# Fitting a helical minibinder to a nucleotidyl transferase domain

The target, a polymerase nucleotidyl transferase domain-containing protein from Bacteroidota, poses a problem of mixed chemistry. Its site combines strands rich in nonpolar side chains with loops carrying charges and polar backbone. Covering nonpolar surface releases ordered water, but covering a polar group costs energy unless the binder supplies a new partner.

Target sequence: MKNIYIFGSVVRGEVDQYSDIDLLLITDEFTDNINANKYSIYTPERIKELYIEGNPFAWHLYYESKIVYSSGQDFLIGLGKPAKYNNCKSDLIKFKKLFDDSIISIQSNDFSLIFDFAMIFLAIRNFATCYTLSFYTNPIFSRKAFERLYDYPLKLDERVKELLMMSRISSTRGINYDIKEEYLSLFNMEVQKIESWFNEILENYESRV

Starting binder, 71 residues: MAEFRRELPEGVTLTLIGGELHVRAGSSPVSRRIKEAIEALIELAREFSESERLELAENVAKNLSEIRGED

Structure prediction before any mutation:
Amino acid sequence: MKNIYIFGSVVRGEVDQYSDIDLLLITDEFTDNINANKYSIYTPERIKELYIEGNPFAWHLYYESKIVYSSGQDFLIGLGKPAKYNNCKSDLIKFKKLFDDSIISIQSNDFSLIFDFAMIFLAIRNFATCYTLSFYTNPIFSRKAFERLYDYPLKLDERVKELLMMSRISSTRGINYDIKEEYLSLFNMEVQKIESWFNEILENYESRV
Amino acid sequence: MAEFRRELPEGVTLTLIGGELHVRAGSSPVSRRIKEAIEALIELAREFSESERLELAENVAKNLSEIRGED
Repeated sequence: MKNIYIFGSVVRGEVDQYSDIDLLLITDEFTDNINANKYSIYTPERIKELYIEGNPFAWHLYYESKIVYSSGQDFLIGLGKPAKYNNCKSDLIKFKKLFDDSIISIQSNDFSLIFDFAMIFLAIRNFATCYTLSFYTNPIFSRKAFERLYDYPLKLDERVKELLMMSRISSTRGINYDIKEEYLSLFNMEVQKIESWFNEILENYESRV
Repeated sequence: MAEFRRELPEGVTLTLIGGELHVRAGSSPVSRRIKEAIEALIELAREFSESERLELAENVAKNLSEIRGED
């Protein structure tokens, strides 16, 4: 069986020069000829597990995928709605820890800065997405999720956002990116704002469950 | 003879000619990202029948034309 989907930002109509066009291949036939750098590849069984878990990726596919090919029937439609997402607290704590660890790394050395900023971008974005998946009628899966929270928007200087985003793109695609000294200074000025944002959401989380 | 032709966002063109899929980018960096994704699909579809390639082309055109849904 073989099903191919597009998903993510292309389904939202949010495509720019930095966007990935996300391709999902669901198959029970593994071949070495499939370009794993261009596809997210899953077995049908693994997708079922994610749906049963109520995993954020399953919810991402439920909301933001379109089929482009099926060897039989549309597999994702046949699964219906994922189970309820129940891991929000632990996921929020995990992404806050990823942020904290990345800050410690930046303070300890300067040879892993691109990776550290890529992890900070991942931490902020995924924290925001997990929060919206638990508390919003319409979850936000965009790389801009953190600034689009209506109750806790994180507003960062555009140059700090560029630093984080370009570091993530560089880390995942292997594209060279040279960090500008002024952007490092601006990031350092915004660190407390980011930390306060994480802490405020976590402190108020218990009042909302 | 072109059996299928669609203009996609950013000037990308998708065609089915003689049972073979072809994609051409427009001038923008965004069009190159779209072309790269479609090329990945074309490569996988080399094993498909002609009718399956047409199904793929129709679905790609439908779903990518919707990415212009700015209000």

All structures and binding changes here are computed from predicted interfaces, not measured. Each design is compared with the reference, the best design so far. Residues belong to the binder unless identified as the target's.

## 1. Arg33→Ser, Phe48→Met, Asn63→Gln, Gly69→Tyr

Arg33, in helix 1, meets target Gln17 and Ser19 and forms a salt bridge with target Asp20. Loop residue Phe48 rests on target Tyr69, Asn63 in helix 2 meets target Lys66 and Ile67, and Gly69 in the tail has no steady partner.

The set is predicted to be tolerated, and the start remains the reference. Met48 and Gln63 keep the old contacts. Ser33 hydrogen-bonds to the backbone of target Asp16 and Tyr69 reaches target Gly13, perhaps offsetting the lost arginine.

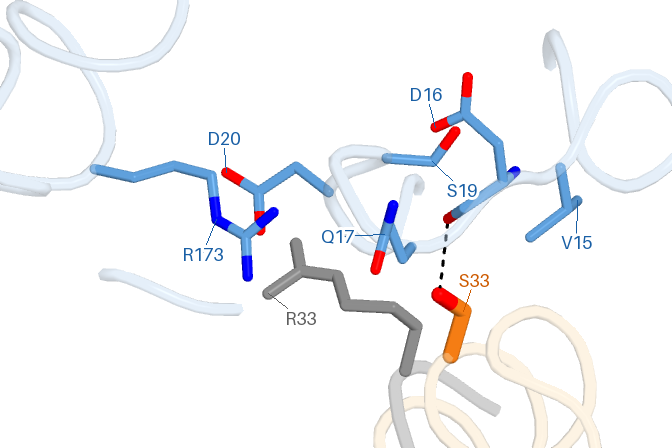
Arg33→Ser near target Asp16, Gln17 and Asp20, with the old side chain gray, the new one orange and target residues blue. Throughout, dashed lines are the polar contacts of just the one model drawn; a bond that most other predictions lack is treated as absent in the text.

## 2. Ala37→Phe, Gly69→Val

Ala37, in helix 1, touches only target Ile21, while Gly69 makes no lasting contact.

Predicted affinity rises, and this design becomes the reference. Phe37 spreads across target Ile6, Val10, Ile21 and Leu23, whereas Val69 only grazes target Val15. The ring probably supplies the gain by covering a nonpolar patch that a methyl group cannot span, although the changes are not separated. The Arg33 salt bridge disappears, and Glu43 gains one with target Lys38.

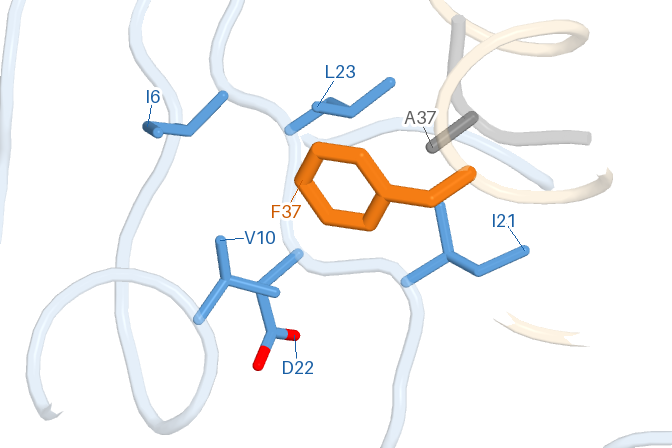
Ala37→Phe among target Ile6, Val10, Ile21 and Leu23.

## 3. Glu43→Lys, Glu52→Gln

Glu43, in helix 1, pairs with target Lys38 and hydrogen-bonds to target Tyr39. Glu52, in helix 2, hydrogen-bonds to target Tyr69.

The design ranks level with the reference and is not adopted. Gln52 preserves the hydrogen bond, which needs no charge. Lys43 faces a like charge at target Lys38, so the former salt bridge seems to contribute little.

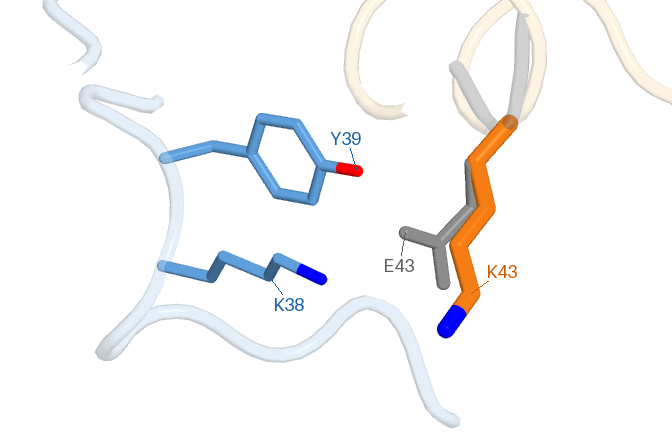
Glu43→Lys beside target Lys38 and Tyr39.

## 4. Phe37→Ala, Phe48→Met, Leu56→Tyr, Glu58→Arg

Phe37 covers the nonpolar patch, and Phe48 touches target Lys2 and Tyr69. In helix 2, Leu56 lies against target Val68, while Glu58 has no steady partner.

Predicted affinity falls sharply. Ala37 retains only target Ile21, Met48 loses target Lys2, Tyr56 adds target Tyr69, and Arg58 stays unengaged. Uncovering the patch is the likeliest cause, even though the Arg33 salt bridge returns.

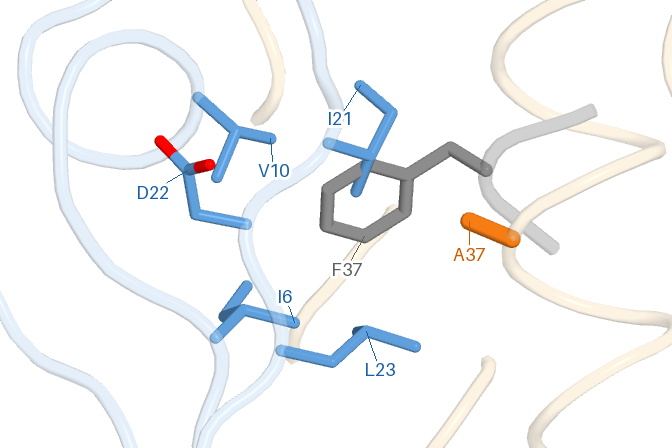
Phe37→Ala with target Ile6, Val10, Ile21 and Leu23.

## 5. Leu56→Tyr, Leu64→Phe

Both leucines sit in helix 2, with Leu56 on target Val68 and Leu64 just brushing target Ile6 and Val10.

The pair is predicted to be advantageous and is carried forward. Tyr56 spans target Val68 and Tyr69, and Phe64 settles against target Val10. Larger, flat side chains plausibly close gaps along this helix, but neither can be credited alone.

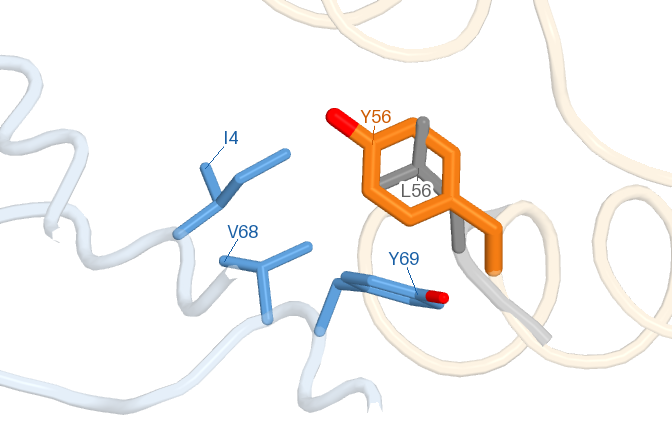
Leu56→Tyr near target Ile4, Val68 and Tyr69.

## 6. Arg33→Ala, Leu41→Lys, Leu44→Tyr, Tyr56→Phe

Along helix 1, Arg33 meets target Gln17, Ser19 and Ile21, and Leu41 covers target Ile6 and Leu23. Leu44 lies against target Ile4 and Tyr39, its backbone hydrogen-bonded to target Lys2. Tyr56 spans target Val68 and Tyr69.

This design ranks far lower. It cannot be placed reliably on the target, so its contacts are unknown. A charge at nonpolar position 41 is a reasonable suspect, as is crowding at position 44.

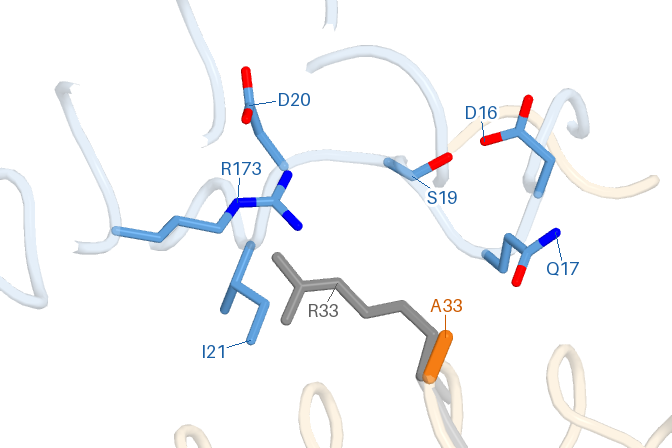
Arg33→Ala, laid onto the earlier design's pose, near target Gln17, Ser19 and Ile21.

## 7. Leu44→Ile, Tyr56→Phe

Leu44 contacts target Lys2, Ile4 and Tyr39, while Tyr56 lies over target Val68 and Tyr69.

These conservative changes are predicted to diminish binding. Phe56 keeps the same partners. Ile44 holds target Ile4 and reaches target Leu25 and Ile34, but loses target Tyr39 and the backbone hydrogen bond. Branching closer to the backbone may fit poorly here, though the missing hydroxyl at position 56 could also matter.

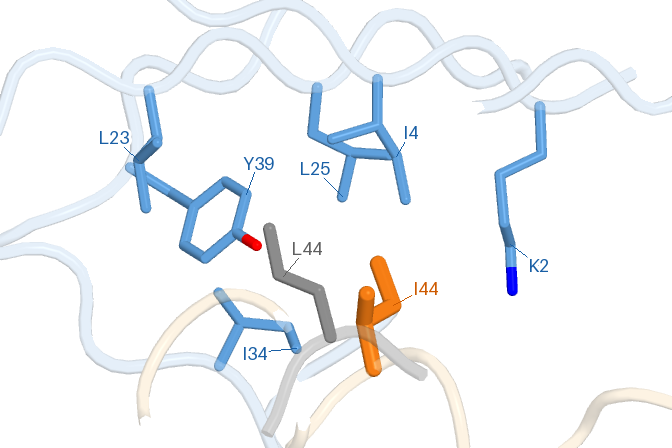
Leu44→Ile among target Lys2, Ile4, Leu25, Ile34 and Tyr39.

## 8. Phe37→Ala, Phe48→Met

Phe37 contacts target Ile6, Val10, Ile21 and Leu23, and Phe48 touches target Tyr69.

The combination is predicted to be severely damaging. Met48 keeps its partner, but Ala37 reaches only target Ile21, and nearby Pro29 and Arg33 lose target Gln17. Since Met48 appears in the tolerated design 1, removal of the ring at position 37 is the probable cause.

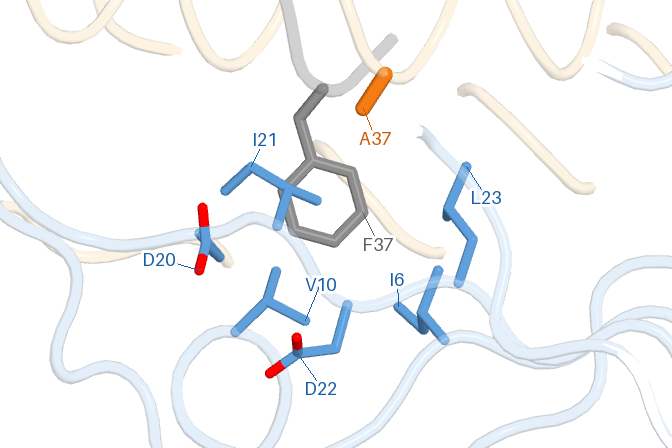
Phe37→Ala beside target Ile6, Val10, Asp20, Ile21 and Leu23.

## 9. Glu43→Met, Ile67→Tyr

Glu43 makes polar contacts with target Lys38 and Tyr39. Ile67, in the tail, lightly touches target Val10, Gly13 and Val15.

Predicted affinity falls steeply. Met43 has no steady partner, Tyr67 presses on target Gly13 and Val15, and Leu44 loses its backbone hydrogen bond. Design 3 gives up Glu43 without apparent cost, so the bulky tyrosine may be unsettling the fit, but the contacts do not explain so large a drop.

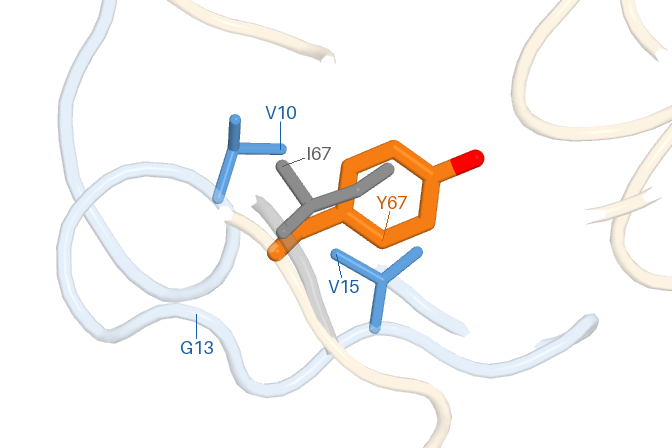
Ile67→Tyr near target Val10, Gly13 and Val15.

## 10. Asn59→Ala, Asn63→His

In helix 2, Asn59 touches target Val68 and hydrogen-bonds to its backbone. Asn63 lies against target Ile6 and Lys66.

Predicted affinity holds steady, and the reference stays. Ala59 keeps the packing without the hydrogen bond, while His63 adds a bond to the backbone of target Ile67. Loss and gain may cancel, or both may be small.

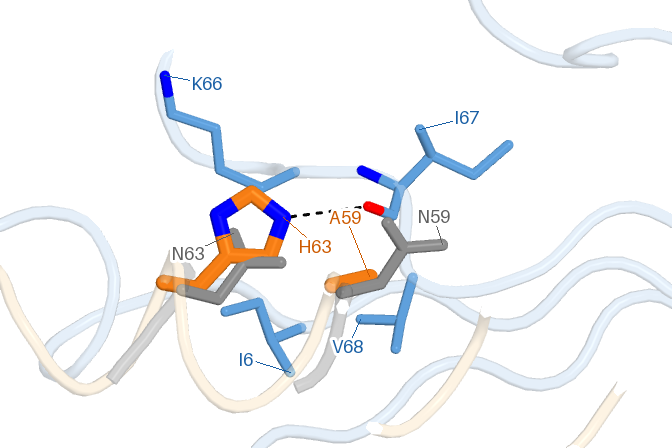
Asn59→Ala and Asn63→His along target Ile6, Lys66, Ile67 and Val68.

## 11. Asn59→Ile, Arg68→Ser

Asn59 hydrogen-bonds to target Val68, and the backbone of tail residue Arg68 pairs with that of target Gly13 and Val15.

The changes are predicted to be tolerated but are not kept. Ile59 still touches target Val68, again suggesting that the amide is dispensable. Ser68 holds target Gly13, and the tail's backbone bonds to target Val15 are lost at little net cost.

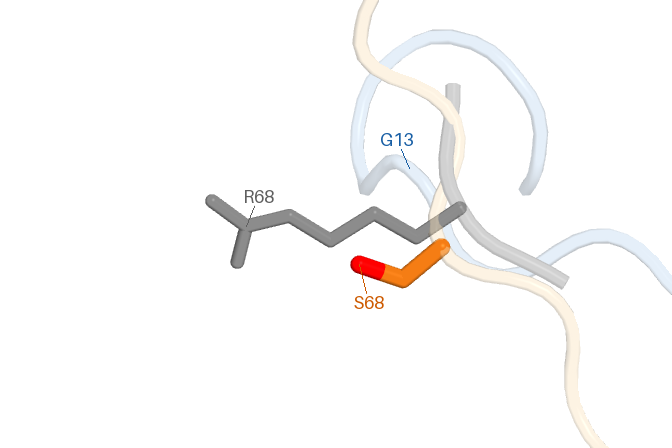
Arg68→Ser beside target Gly13.

## 12. Leu41→Phe, Leu44→Gln

These leucines lie a helical turn apart, Leu41 on target Ile6 and Leu23, and Leu44 on target Ile4 and Tyr39.

The design ranks much lower. Yet Phe41 adds target Ile4 and Val68, and Gln44 keeps its neighbours while hydrogen-bonding to target Lys2. More contact need not mean a better fit: the ring may crowd the interface, or the amide may pay for shedding water beside nonpolar groups.

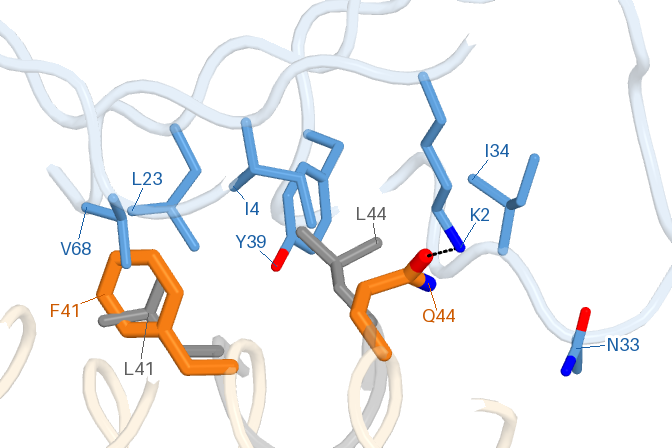
Leu41→Phe and Leu44→Gln among target Lys2, Ile4, Leu23, Tyr39 and Val68.

## 13. Glu43→Tyr, Glu47→Asp, Phe48→Met, Asn63→Val

Glu43 engages target Lys38 and Tyr39, and loop residue Glu47 has no steady partner. Phe48 touches target Tyr69, while Asn63 meets target Ile6 and Lys66.

Together the changes are predicted to boost binding, and all enter the reference. Tyr43 lies against target Tyr39 and hydrogen-bonds to the backbone of target Asn33. The other changed positions keep their previous contact patterns, but Val60 gains target Val68, Phe64 gains target Ile6, and Glu66 pairs with target Lys66. The new ring, a snugger helix 2 around nonpolar Val63, or both could be responsible.

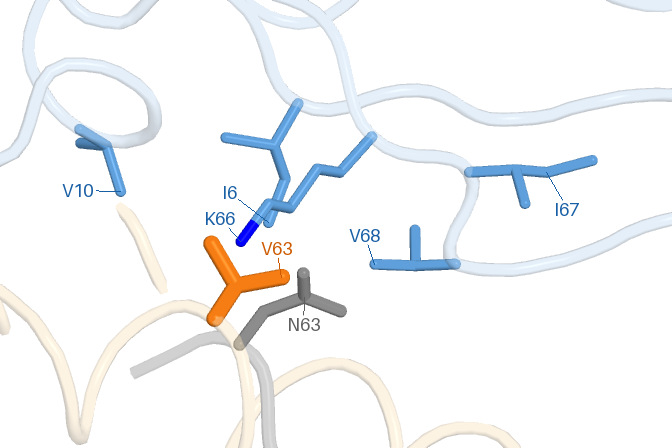
Asn63→Val near target Ile6, Val10 and Lys66.

## 14. Asn59→Gln, Val63→Lys

Asn59 hydrogen-bonds to the backbone of target Val68, and Val63 rests on target Ile6 and Lys66.

A large fall in predicted affinity follows. Gln59 loses the hydrogen bond. Lys63 gains one to the backbone of target Ile67, but brings a positive charge beside target Ile6 and Lys66, and Phe64 loses target Ile6. Because earlier designs accommodate other residues at 59 and several neutral ones at 63, the charge is the likelier culprit.

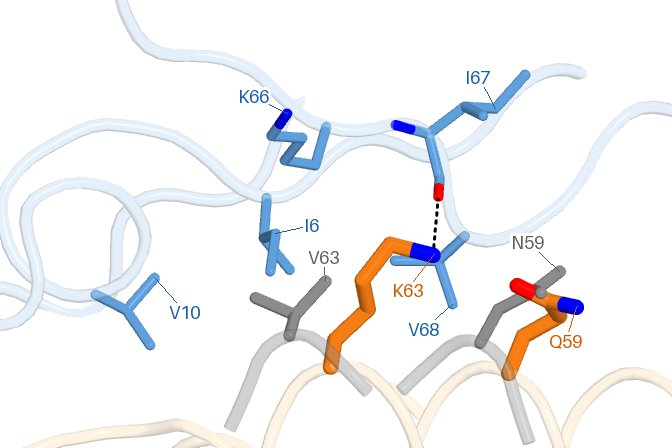
Asn59→Gln and Val63→Lys along target Ile6, Lys66, Ile67 and Val68.

## 15. Arg33→Lys, Tyr43→Asn, Leu44→Met, Phe64→Ala

Arg33 meets target Gln17, Ser19 and Ile21, and Tyr43 meets target Asn33 and Tyr39. Leu44 contacts target Lys2, Ile4 and Tyr39, while Phe64 covers target Ile6 and Val10.

The set is predicted to be damaging. Lys33 loses target Ile21, Asn43 scarcely reaches target Tyr39, and Ala64 loses steady contact altogether. Met44 adds target Leu23 and Leu25 but gives up the backbone hydrogen bond. Lost aromatic packing is a plausible cause, though no change is isolated.

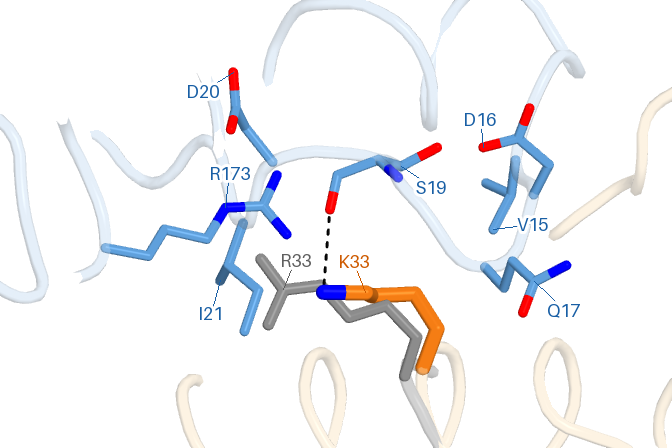
Arg33→Lys near target Gln17, Ser19, Ile21 and Arg173.

## 16. Arg68→Gln, Glu70→Ser

Arg68 pairs backbone to backbone with target Gly13 and Val15. Glu70 pairs likewise with target Val15 and forms a salt bridge with target Lys144, but sits near the like charge of target Glu14.

Predicted binding is essentially unchanged, so the reference stands. Gln68 and Ser70 preserve the backbone bonds, which need no particular side chain. Removing the glutamate may cancel an attraction and a repulsion together.

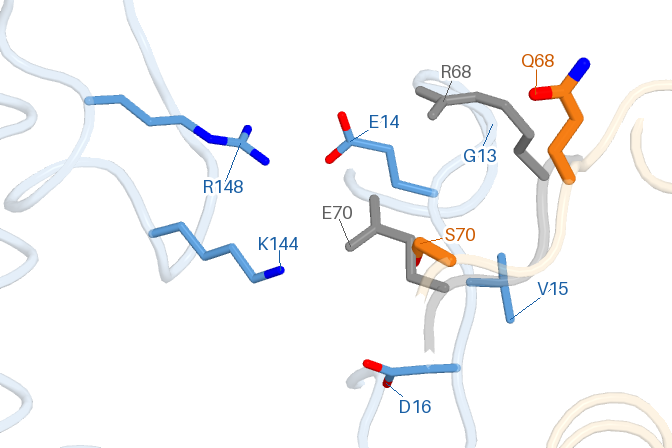
Arg68→Gln and Glu70→Ser beside target Gly13, Glu14, Val15 and Lys144.

## What this target wants

Design 13 is the best overall and ranks far higher than the start in predicted binding. It carries Ala37→Phe, Glu43→Tyr, Glu47→Asp, Phe48→Met, Leu56→Tyr, Asn63→Val, Leu64→Phe and Gly69→Val.

Final sequence: MAEFRRELPEGVTLTLIGGELHVRAGSSPVSRRIKEFIEALIYLARDMSESERLEYAENVAKVFSEIRVED

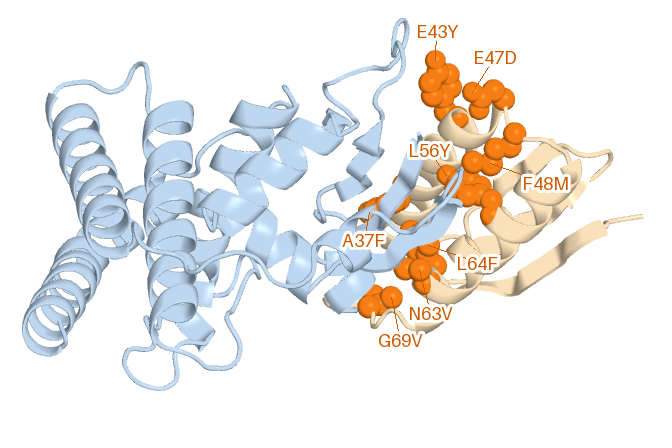
The final complex, with the target pale blue, the binder pale orange and side chains that differ from the start as orange spheres.

The predictions favor a closely fitted nonpolar face across both helices. The best-supported feature is phenylalanine at 37, over target Ile6, Val10, Ile21 and Leu23. Leucine is preferred at 41 and 44, since every design replacing either ranks lower. Grouped changes also favor Tyr43 on target Tyr39, Tyr56 on target Val68 and Tyr69, Phe64 on target Ile6 and Val10, and a neutral residue such as valine at 63.

Polar side chains at 33, 52, 59, 68 and 70 appear more negotiable, and their contacts seem to matter less than packing. The predictions argue against shrinking the rings at 37 and 64, placing lysine at 41 or 63, altering shape or polarity at 44 and, more tentatively, putting a bulky ring at 41 or 67.